# Refining a nanobody against a DUF6894 protein

The starting design is a 124-residue nanobody that sits across strands, loops and a helical face of its target, a DUF6894 domain-containing protein from *Bradyrhizobium*. All structures and binding effects described here are computed rather than measured.

Target sequence: MGMPRYFFDLHDDLGLTIDDAGEDLPNLAAARGAALRALAEAIRTKSEIRAEMGPMSVIVRTQIARVLTVSASIEISMTS

Starting nanobody: QVQLVETGGGLVQPGGSLRLSCTASGFVFRAFAMNWVRQAPGKGLEWLSLIAYGGRLTSYADSVKGRFTISRDNAKNTLYLQMNSLQPDDTAVYFCARISFKFIGGRFILSFHWGQGTQVTVSS

Predicted starting complex, target first:
Amino acid sequence: MGMPRYFFDLHDDLGLTIDDAGEDLPNLAAARGAALRALAEAIRTKSEIRAEMGPMSVIVRTQIARVLTVSASIEISMTS
Amino acid sequence: QVQLVETGGGLVQPGGSLRLSCTASGFVFRAFAMNWVRQAPGKGLEWLSLIAYGGRLTSYADSVKGRFTISRDNAKNTLYLQMNSLQPDDTAVYFCARISFKFIGGRFILSFHWGQGTQVTVSS
Repeated sequence: MGMPRYFFDLHDDLGLTIDDAGEDLPNLAAARGAALRALAEAIRTKSEIRAEMGPMSVIVRTQIARVLTVSASIEISMTS
Repeated sequence: QVQLVETGGGLVQPGGSLRLSCTASGFVFRAFAMNWVRQAPGKGLEWLSLIAYGGRLTSYADSVKGRFTISRDNAKNTLYLQMNSLQPDDTAVYFCARISFKFIGGRFILSFHWGQGTQVTVSS
């Protein structure tokens, strides 16, 4: 019994990033965890360039279907 | 190979205006968000503005909001920055940048491409 293969695409204001390679993960719960970690890392990495933190989504696919999406919105307001 | 060429810099008096252009080649320009960044003498890079690949969504750093306008002409593979109400603090080398993600090893990492830059000097 082989593990399913999941693909992780990112959609944000920089554009759409397509994962052509994918990762073998045991189930959807593992894919959800991987998507959340990847989203968190994308936020961290983008913060290093001080770019606008508009909405970001990681779309999880199998070879045949989109199976879940994790999203974040970040608003930065000056307190003065 | 990705190439970005900035033009339109120069010397301008405080309160003046200047329009920068960036000609892109070596990639499908319309498919990427494009950015302007600048580097003032002795300082690091400052991100200024982004325009989405669809051309409608724009965002600006607080330091230039209301004074600078980003736009693009996808038919000409050209990005623009209209700069108004320029002040001495705007003196810098201005770069056109393609900043995009790549998915590698389970992580989204940033990929940067920019040109040689164009000098803008705001001085009386």

Numbering runs sequentially along each chain, not by an antibody scheme. The nanobody's third binding loop, CDR3, makes most of the contacts. Its Phe101 and Phe108 bridge target strand residues, including Leu10 and Thr17, and the helix around Ala42. Its Ile99, Leu110 and Phe112 gather at target Ile49, while its Arg107 pairs with target Glu41. CDR1 and CDR2 meet the target around Asp13, Leu14 and Gly15.

Each variant is made from the parent, the best design so far, and compared with it. All changes are in the nanobody.

## 1. Phe112→Leu

The model suggests that Phe112→Leu lowers affinity. The parent's CDR3 ring rests against target Ile49. Leucine is hydrophobic but smaller and may fill that space less well, although the variant has no reliable pose to confirm this.

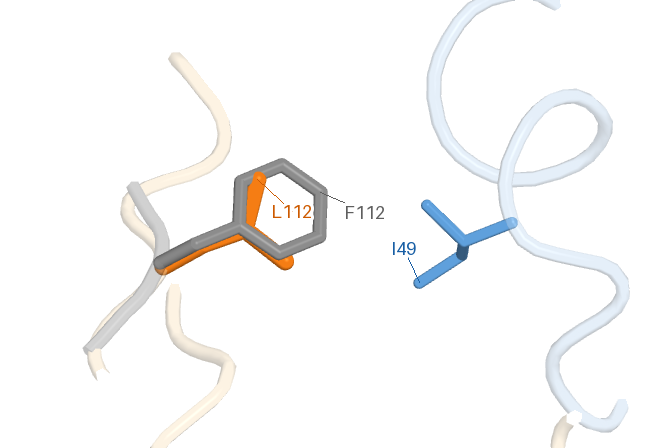
Phe112→Leu is overlaid on the parent's pose beside target Ile49, with the old side chain gray, the new one orange and the target residue blue. The close-ups each come from a single predicted structure, whose polar contacts are dashed; the text counts only contacts that most of the models share.

## 2. Ile99→Phe

The takeaway for Ile99→Phe is that predicted binding deteriorates. Ile99 of CDR3 also lies against target Ile49. A bulky ring could crowd this spot, but the variant's placement is too uncertain to tell.

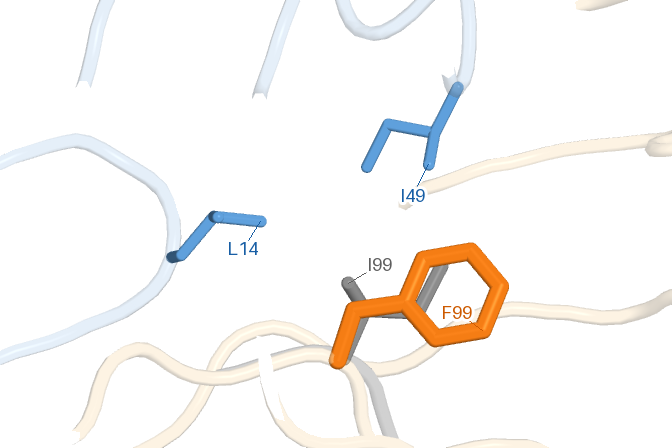
Ile99→Phe is shown with target Leu14 and Ile49.

## 3. Lys102→Glu

Lys102→Glu gives a worse binder in the prediction. In the parent, this CDR3 lysine only grazes target Thr17. Reversing its charge leaves no dependable pose, a result that so faint a contact does not explain.

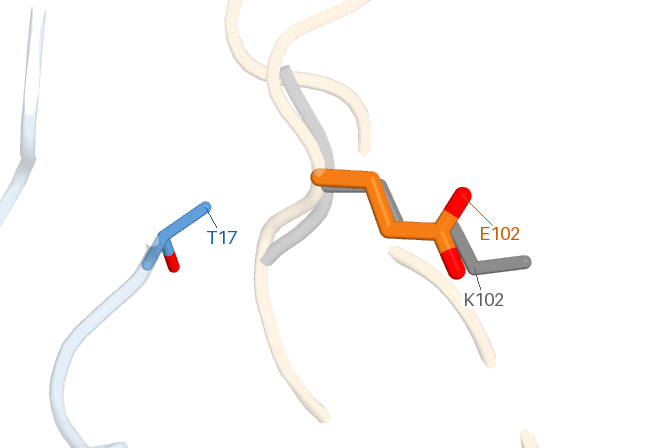
Lys102→Glu appears beside target Thr17.

## 4. Ala52→Arg, Ile99→Pro and Phe108→His

Together, Ala52→Arg, Ile99→Pro and Phe108→His compromise computed affinity. The parent's Phe108 covers a largely hydrophobic target patch including Phe8, Leu10, Ala38 and Val58, which polar histidine may suit poorly. Proline could also distort CDR3, and arginine adds bulk near target Asp13. The variant cannot be placed reliably, and no single change can be blamed.

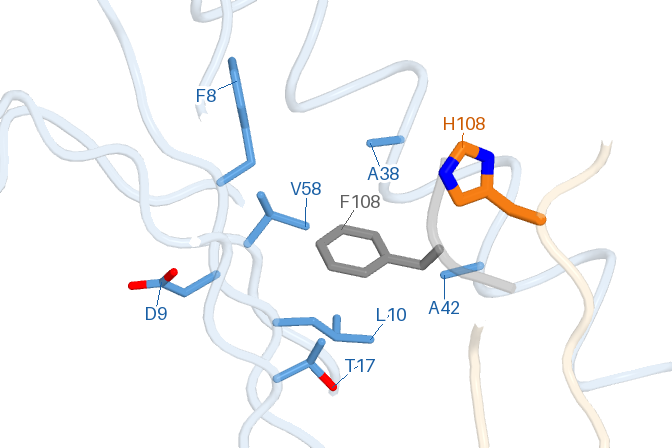
Phe108→His is overlaid on the parent's pose among target Phe8, Asp9, Leu10, Thr17, Ala38, Ala42 and Val58.

## 5. Phe103→Arg

Put simply, Phe103→Arg is expected to make the nanobody stick more tightly. The original CDR3 phenylalanine lies against target Phe8 and Asp19. Arginine keeps both contacts and adds a salt bridge to Asp19. Its hydrocarbon stem and positive tip probably suit a site that is part hydrophobic, part acidic. This variant becomes the parent.

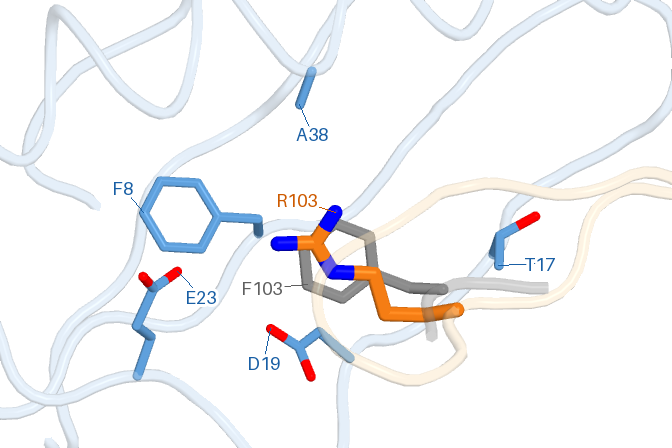
Phe103→Arg is shown with target Phe8, Thr17, Asp19, Glu23 and Ala38.

## 6. Ala31→Tyr, Ala33→Thr and Leu57→Ser

Relative to the parent, Ala31→Tyr, Ala33→Thr and Leu57→Ser improve modelled binding. In CDR1, Ala31 has no lasting contact, whereas Tyr31 rests on target Leu16 and forms a backbone-to-backbone hydrogen bond with it. Thr33 keeps alanine's packing against target Leu14 and hydrogen-bonds to the target backbone at Asp13 and Leu14.

In CDR2, Ser57 gives up a marginal contact with target Asp13, and the unchanged Tyr53 gains one with target Leu16. Firmer pairing along this stretch plausibly explains the gain, though the changes are not tested separately. All three are carried forward.

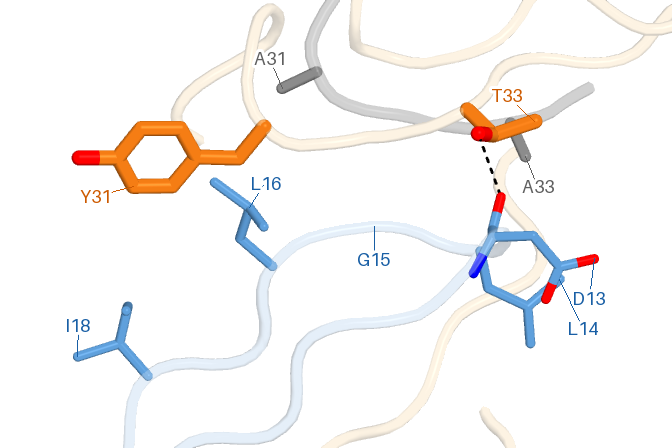
Ala33→Thr and Ala31→Tyr appear with target Asp13, Leu14, Gly15, Leu16 and Ile18.

## 7. Gly55→Glu, Ile104→Val and Gly106→Arg

The model suggests that Gly55→Glu, Ile104→Val and Gly106→Arg leave affinity far lower. Nanobody positions 55 and 104 have no stable target contact before or after. Arg106 turns a faint contact with target Glu23 into packing and a salt bridge, so the contacts do not explain the loss. Glycine permits unusual backbone angles, and replacing either one may strain a loop.

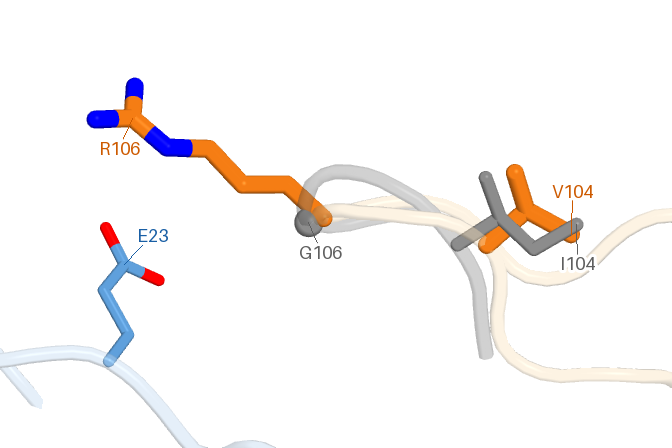
Gly106→Arg and Ile104→Val are shown with target Glu23.

## 8. Phe112→Tyr

For Phe112→Tyr, the upshot is that predicted binding deteriorates sharply. In this parent, Phe112 only brushes target Ile49, while tyrosine packs against it. Closer contact cannot itself account for the decline; perhaps the added hydroxyl is poorly accommodated.

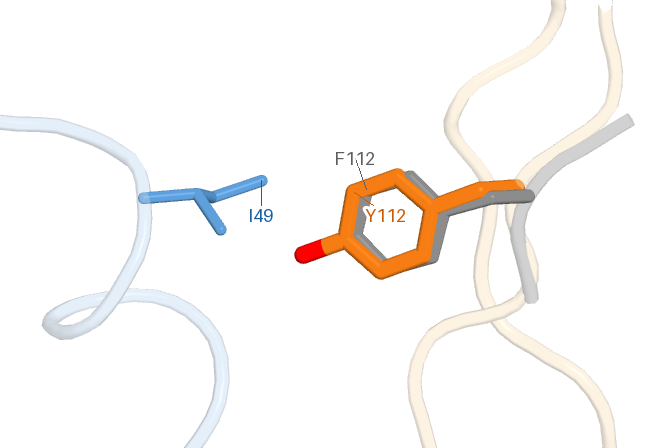
Phe112→Tyr appears beside target Ile49.

## 9. Ala52→Arg, Gly55→Glu and Gly106→Arg

Ala52→Arg, Gly55→Glu and Gly106→Arg yield a worse binder, as modelled. Unlike alanine, Arg52 reaches target Asp13 and Glu52 and forms salt bridges with both. Arg106 again pairs with target Glu23, and Glu55 finds no regular partner. Meanwhile, nanobody Phe108 loses its contact with target Phe8. The new charge pairs may not repay the cost of disturbed packing or lost glycines.

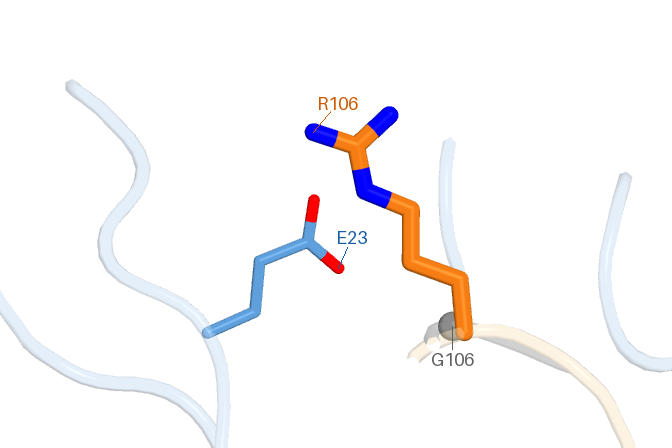
Gly106→Arg is drawn with target Glu23.

## 10. Leu110→Ser

The Leu110→Ser change severely compromises computed affinity. Leu110 of CDR3 leans on Thr45 and Ile49 of the target helix. Small, polar serine probably cannot replace that hydrophobic cover, and no trustworthy pose emerges.

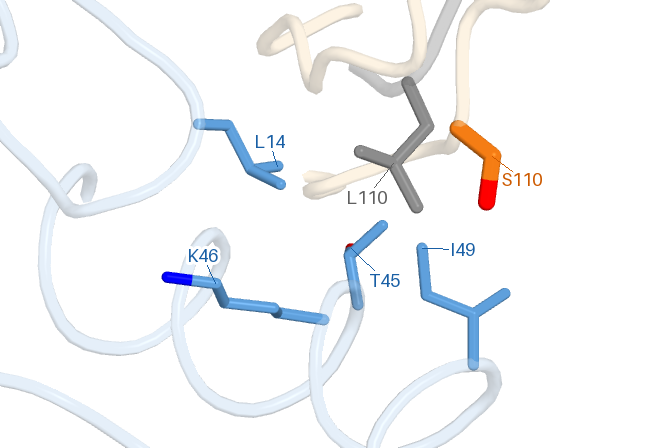
Leu110→Ser is overlaid on the parent's pose near target Leu14, Thr45, Lys46 and Ile49.

## 11. Arg30→Ser, Ile99→Leu and Phe112→Val

In short, Arg30→Ser, Ile99→Leu and Phe112→Val are predicted to make the nanobody stick much less tightly. The parent's Arg30 has no persistent contact, its Ile99 skims target Leu14 and Ile49, and its Phe112 skims target Ile49. The variant's position is unresolved. These light contacts explain little, though the replaced residues might support the shapes of the binding loops.

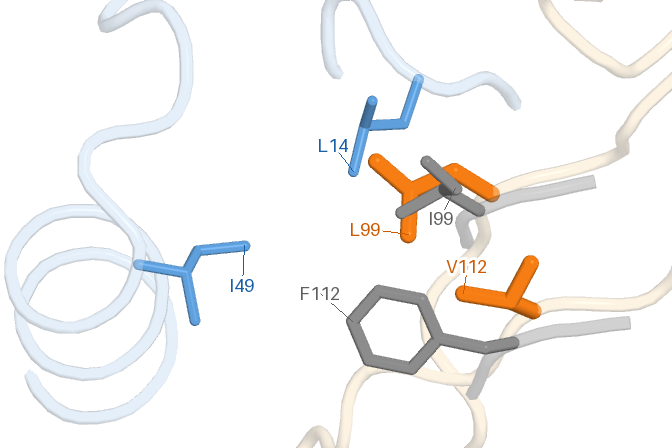
Ile99→Leu and Phe112→Val appear with target Leu14 and Ile49.

## 12. Tyr53→Val, Arg103→Lys and Leu110→Tyr

What Tyr53→Val, Arg103→Lys and Leu110→Tyr do to modelled binding is reduce it greatly. In the parent, Tyr53 covers target Gly15 and Leu16, Arg103 forms salt bridges with target Asp19 and Glu23, and Leu110 meets the target helix. Valine has less reach, lysine offers fewer hydrogen bonds, and tyrosine adds bulk. Any of these could matter, and there is no reliable pose to inspect.

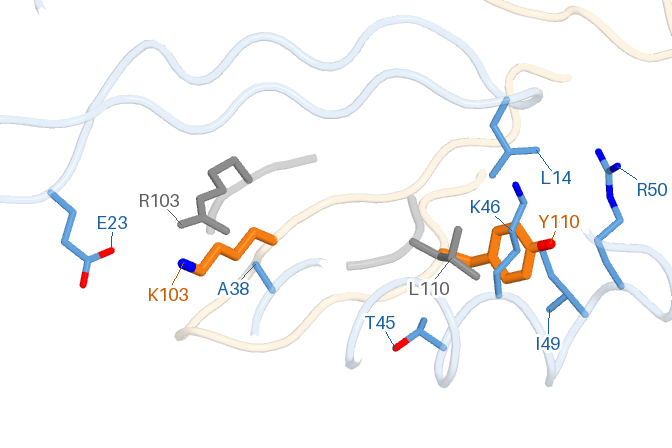
Arg103→Lys and Leu110→Tyr are overlaid on the parent's pose with target residues including Glu23, Thr45 and Ile49.

## 13. Ala52→Arg

The model suggests that Ala52→Arg alone leaves affinity lower. Where alanine has no lasting contact, arginine forms a salt bridge with target Asp13, but the nanobody shifts. Its Trp47 and Ile99 gain packing against target Ala51 and Leu14, respectively. However, its Tyr31 loses both packing and backbone bonding to target Leu16, and its Thr33 loses the backbone bond to target Leu14. The CDR1 losses probably outweigh the gains.

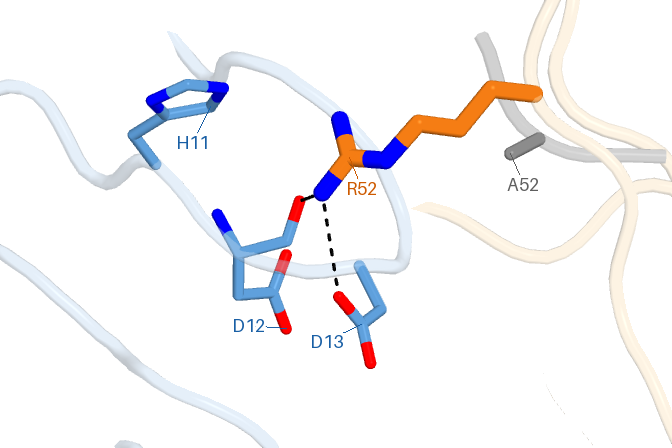
Ala52→Arg is shown with target His11, Asp12 and Asp13.

## 14. Tyr53→Arg

The takeaway for Tyr53→Arg is that computed binding deteriorates. Tyrosine lies over target Gly15 and Leu16, whereas arginine settles on nothing. Nanobody Leu50 and Ile99 gain some packing, but the same CDR1 contacts disappear as in variant 13. The flat ring may help hold that neighboring loop in register with the target.

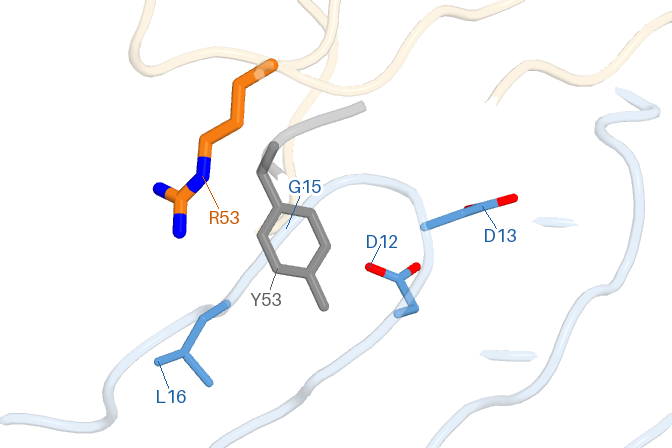
Tyr53→Arg appears with target Asp12, Asp13, Gly15 and Leu16.

## 15. Ser100→Gly

Ser100→Gly makes a worse binder in the prediction. Either residue only grazes target Leu14. Elsewhere, nanobody Tyr31 gains contact with target Ile18, while nanobody Tyr53 loses contact with target Leu16. Glycine may loosen CDR3 next to the deeply engaged Phe101.

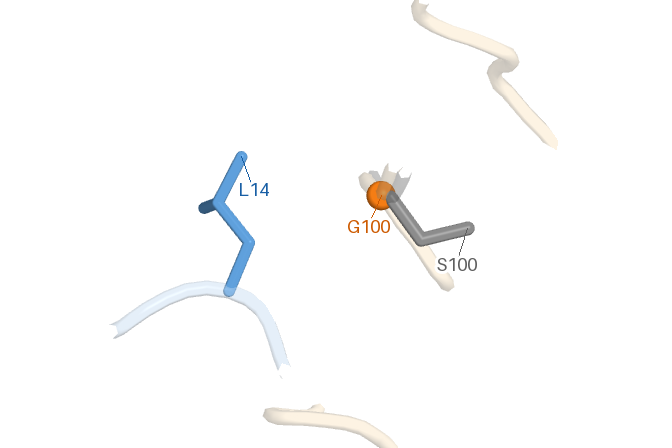
Ser100→Gly is drawn beside target Leu14.

## 16. Lys102→Glu

On the current parent, Lys102→Glu boosts predicted affinity. Lysine and glutamate both merely brush target Thr17, so contacts offer no explanation. The same change is unfavorable in variant 3, before the neighboring Arg103 and the changes of variant 6 are present. Its effect appears to depend on that background, possibly through the charge balance of CDR3. The change is kept.

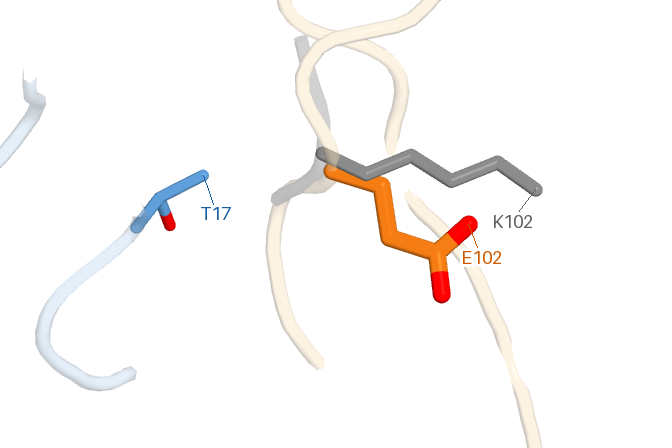
Lys102→Glu is shown with target Thr17.

## The resulting design

Variant 16 is the best design overall and is predicted to bind far better than the start, with a confidently modelled interface. It carries Ala31→Tyr, Ala33→Thr, Leu57→Ser, Lys102→Glu and Phe103→Arg.

Final nanobody: QVQLVETGGGLVQPGGSLRLSCTASGFVFRYFTMNWVRQAPGKGLEWLSLIAYGGRSTSYADSVKGRFTISRDNAKNTLYLQMNSLQPDDTAVYFCARISFERIGGRFILSFHWGQGTQVTVSS

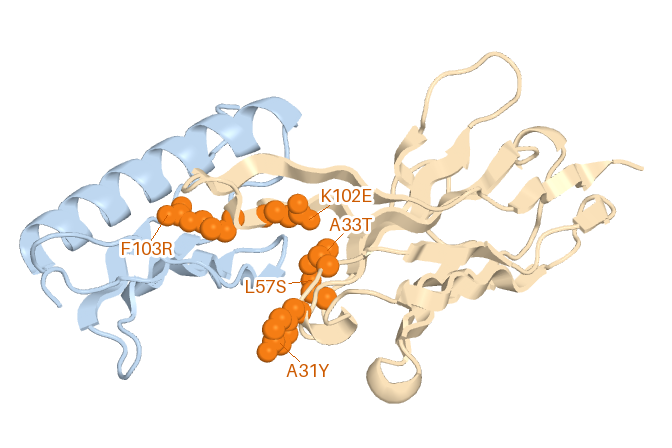
The final complex shows the target in pale blue and the nanobody in pale orange, with side chains that differ from the start as orange spheres.

## What this target wants from a binder

The predictions favor a hydrophobic CDR3 center flanked by positive charges. Nanobody Phe101 and Phe108 span the target's strands and helix, although neither is varied alone. Position 110 does much better with leucine than serine against target Thr45 and Ile49. Arginine at 103 suits target Phe8 and Asp19, and Arg107 retains its pairing with target Glu41. Glutamate at 102 is favored only in the improved background.

Along target Asp13 to Leu16, the predictions favor backbone hydrogen bonds supported by packing, supplied here by nanobody Tyr31, Thr33 and Tyr53.

They disfavor arginine at nanobody positions 52 and 53, glycine at 100, and the tested combinations that replace Gly55 and Gly106. Ile99 and Phe112 are best retained despite their light contacts, since every variant altering either fares worse. An added salt bridge is no guarantee of better predicted binding, particularly when existing packing or backbone pairing is lost.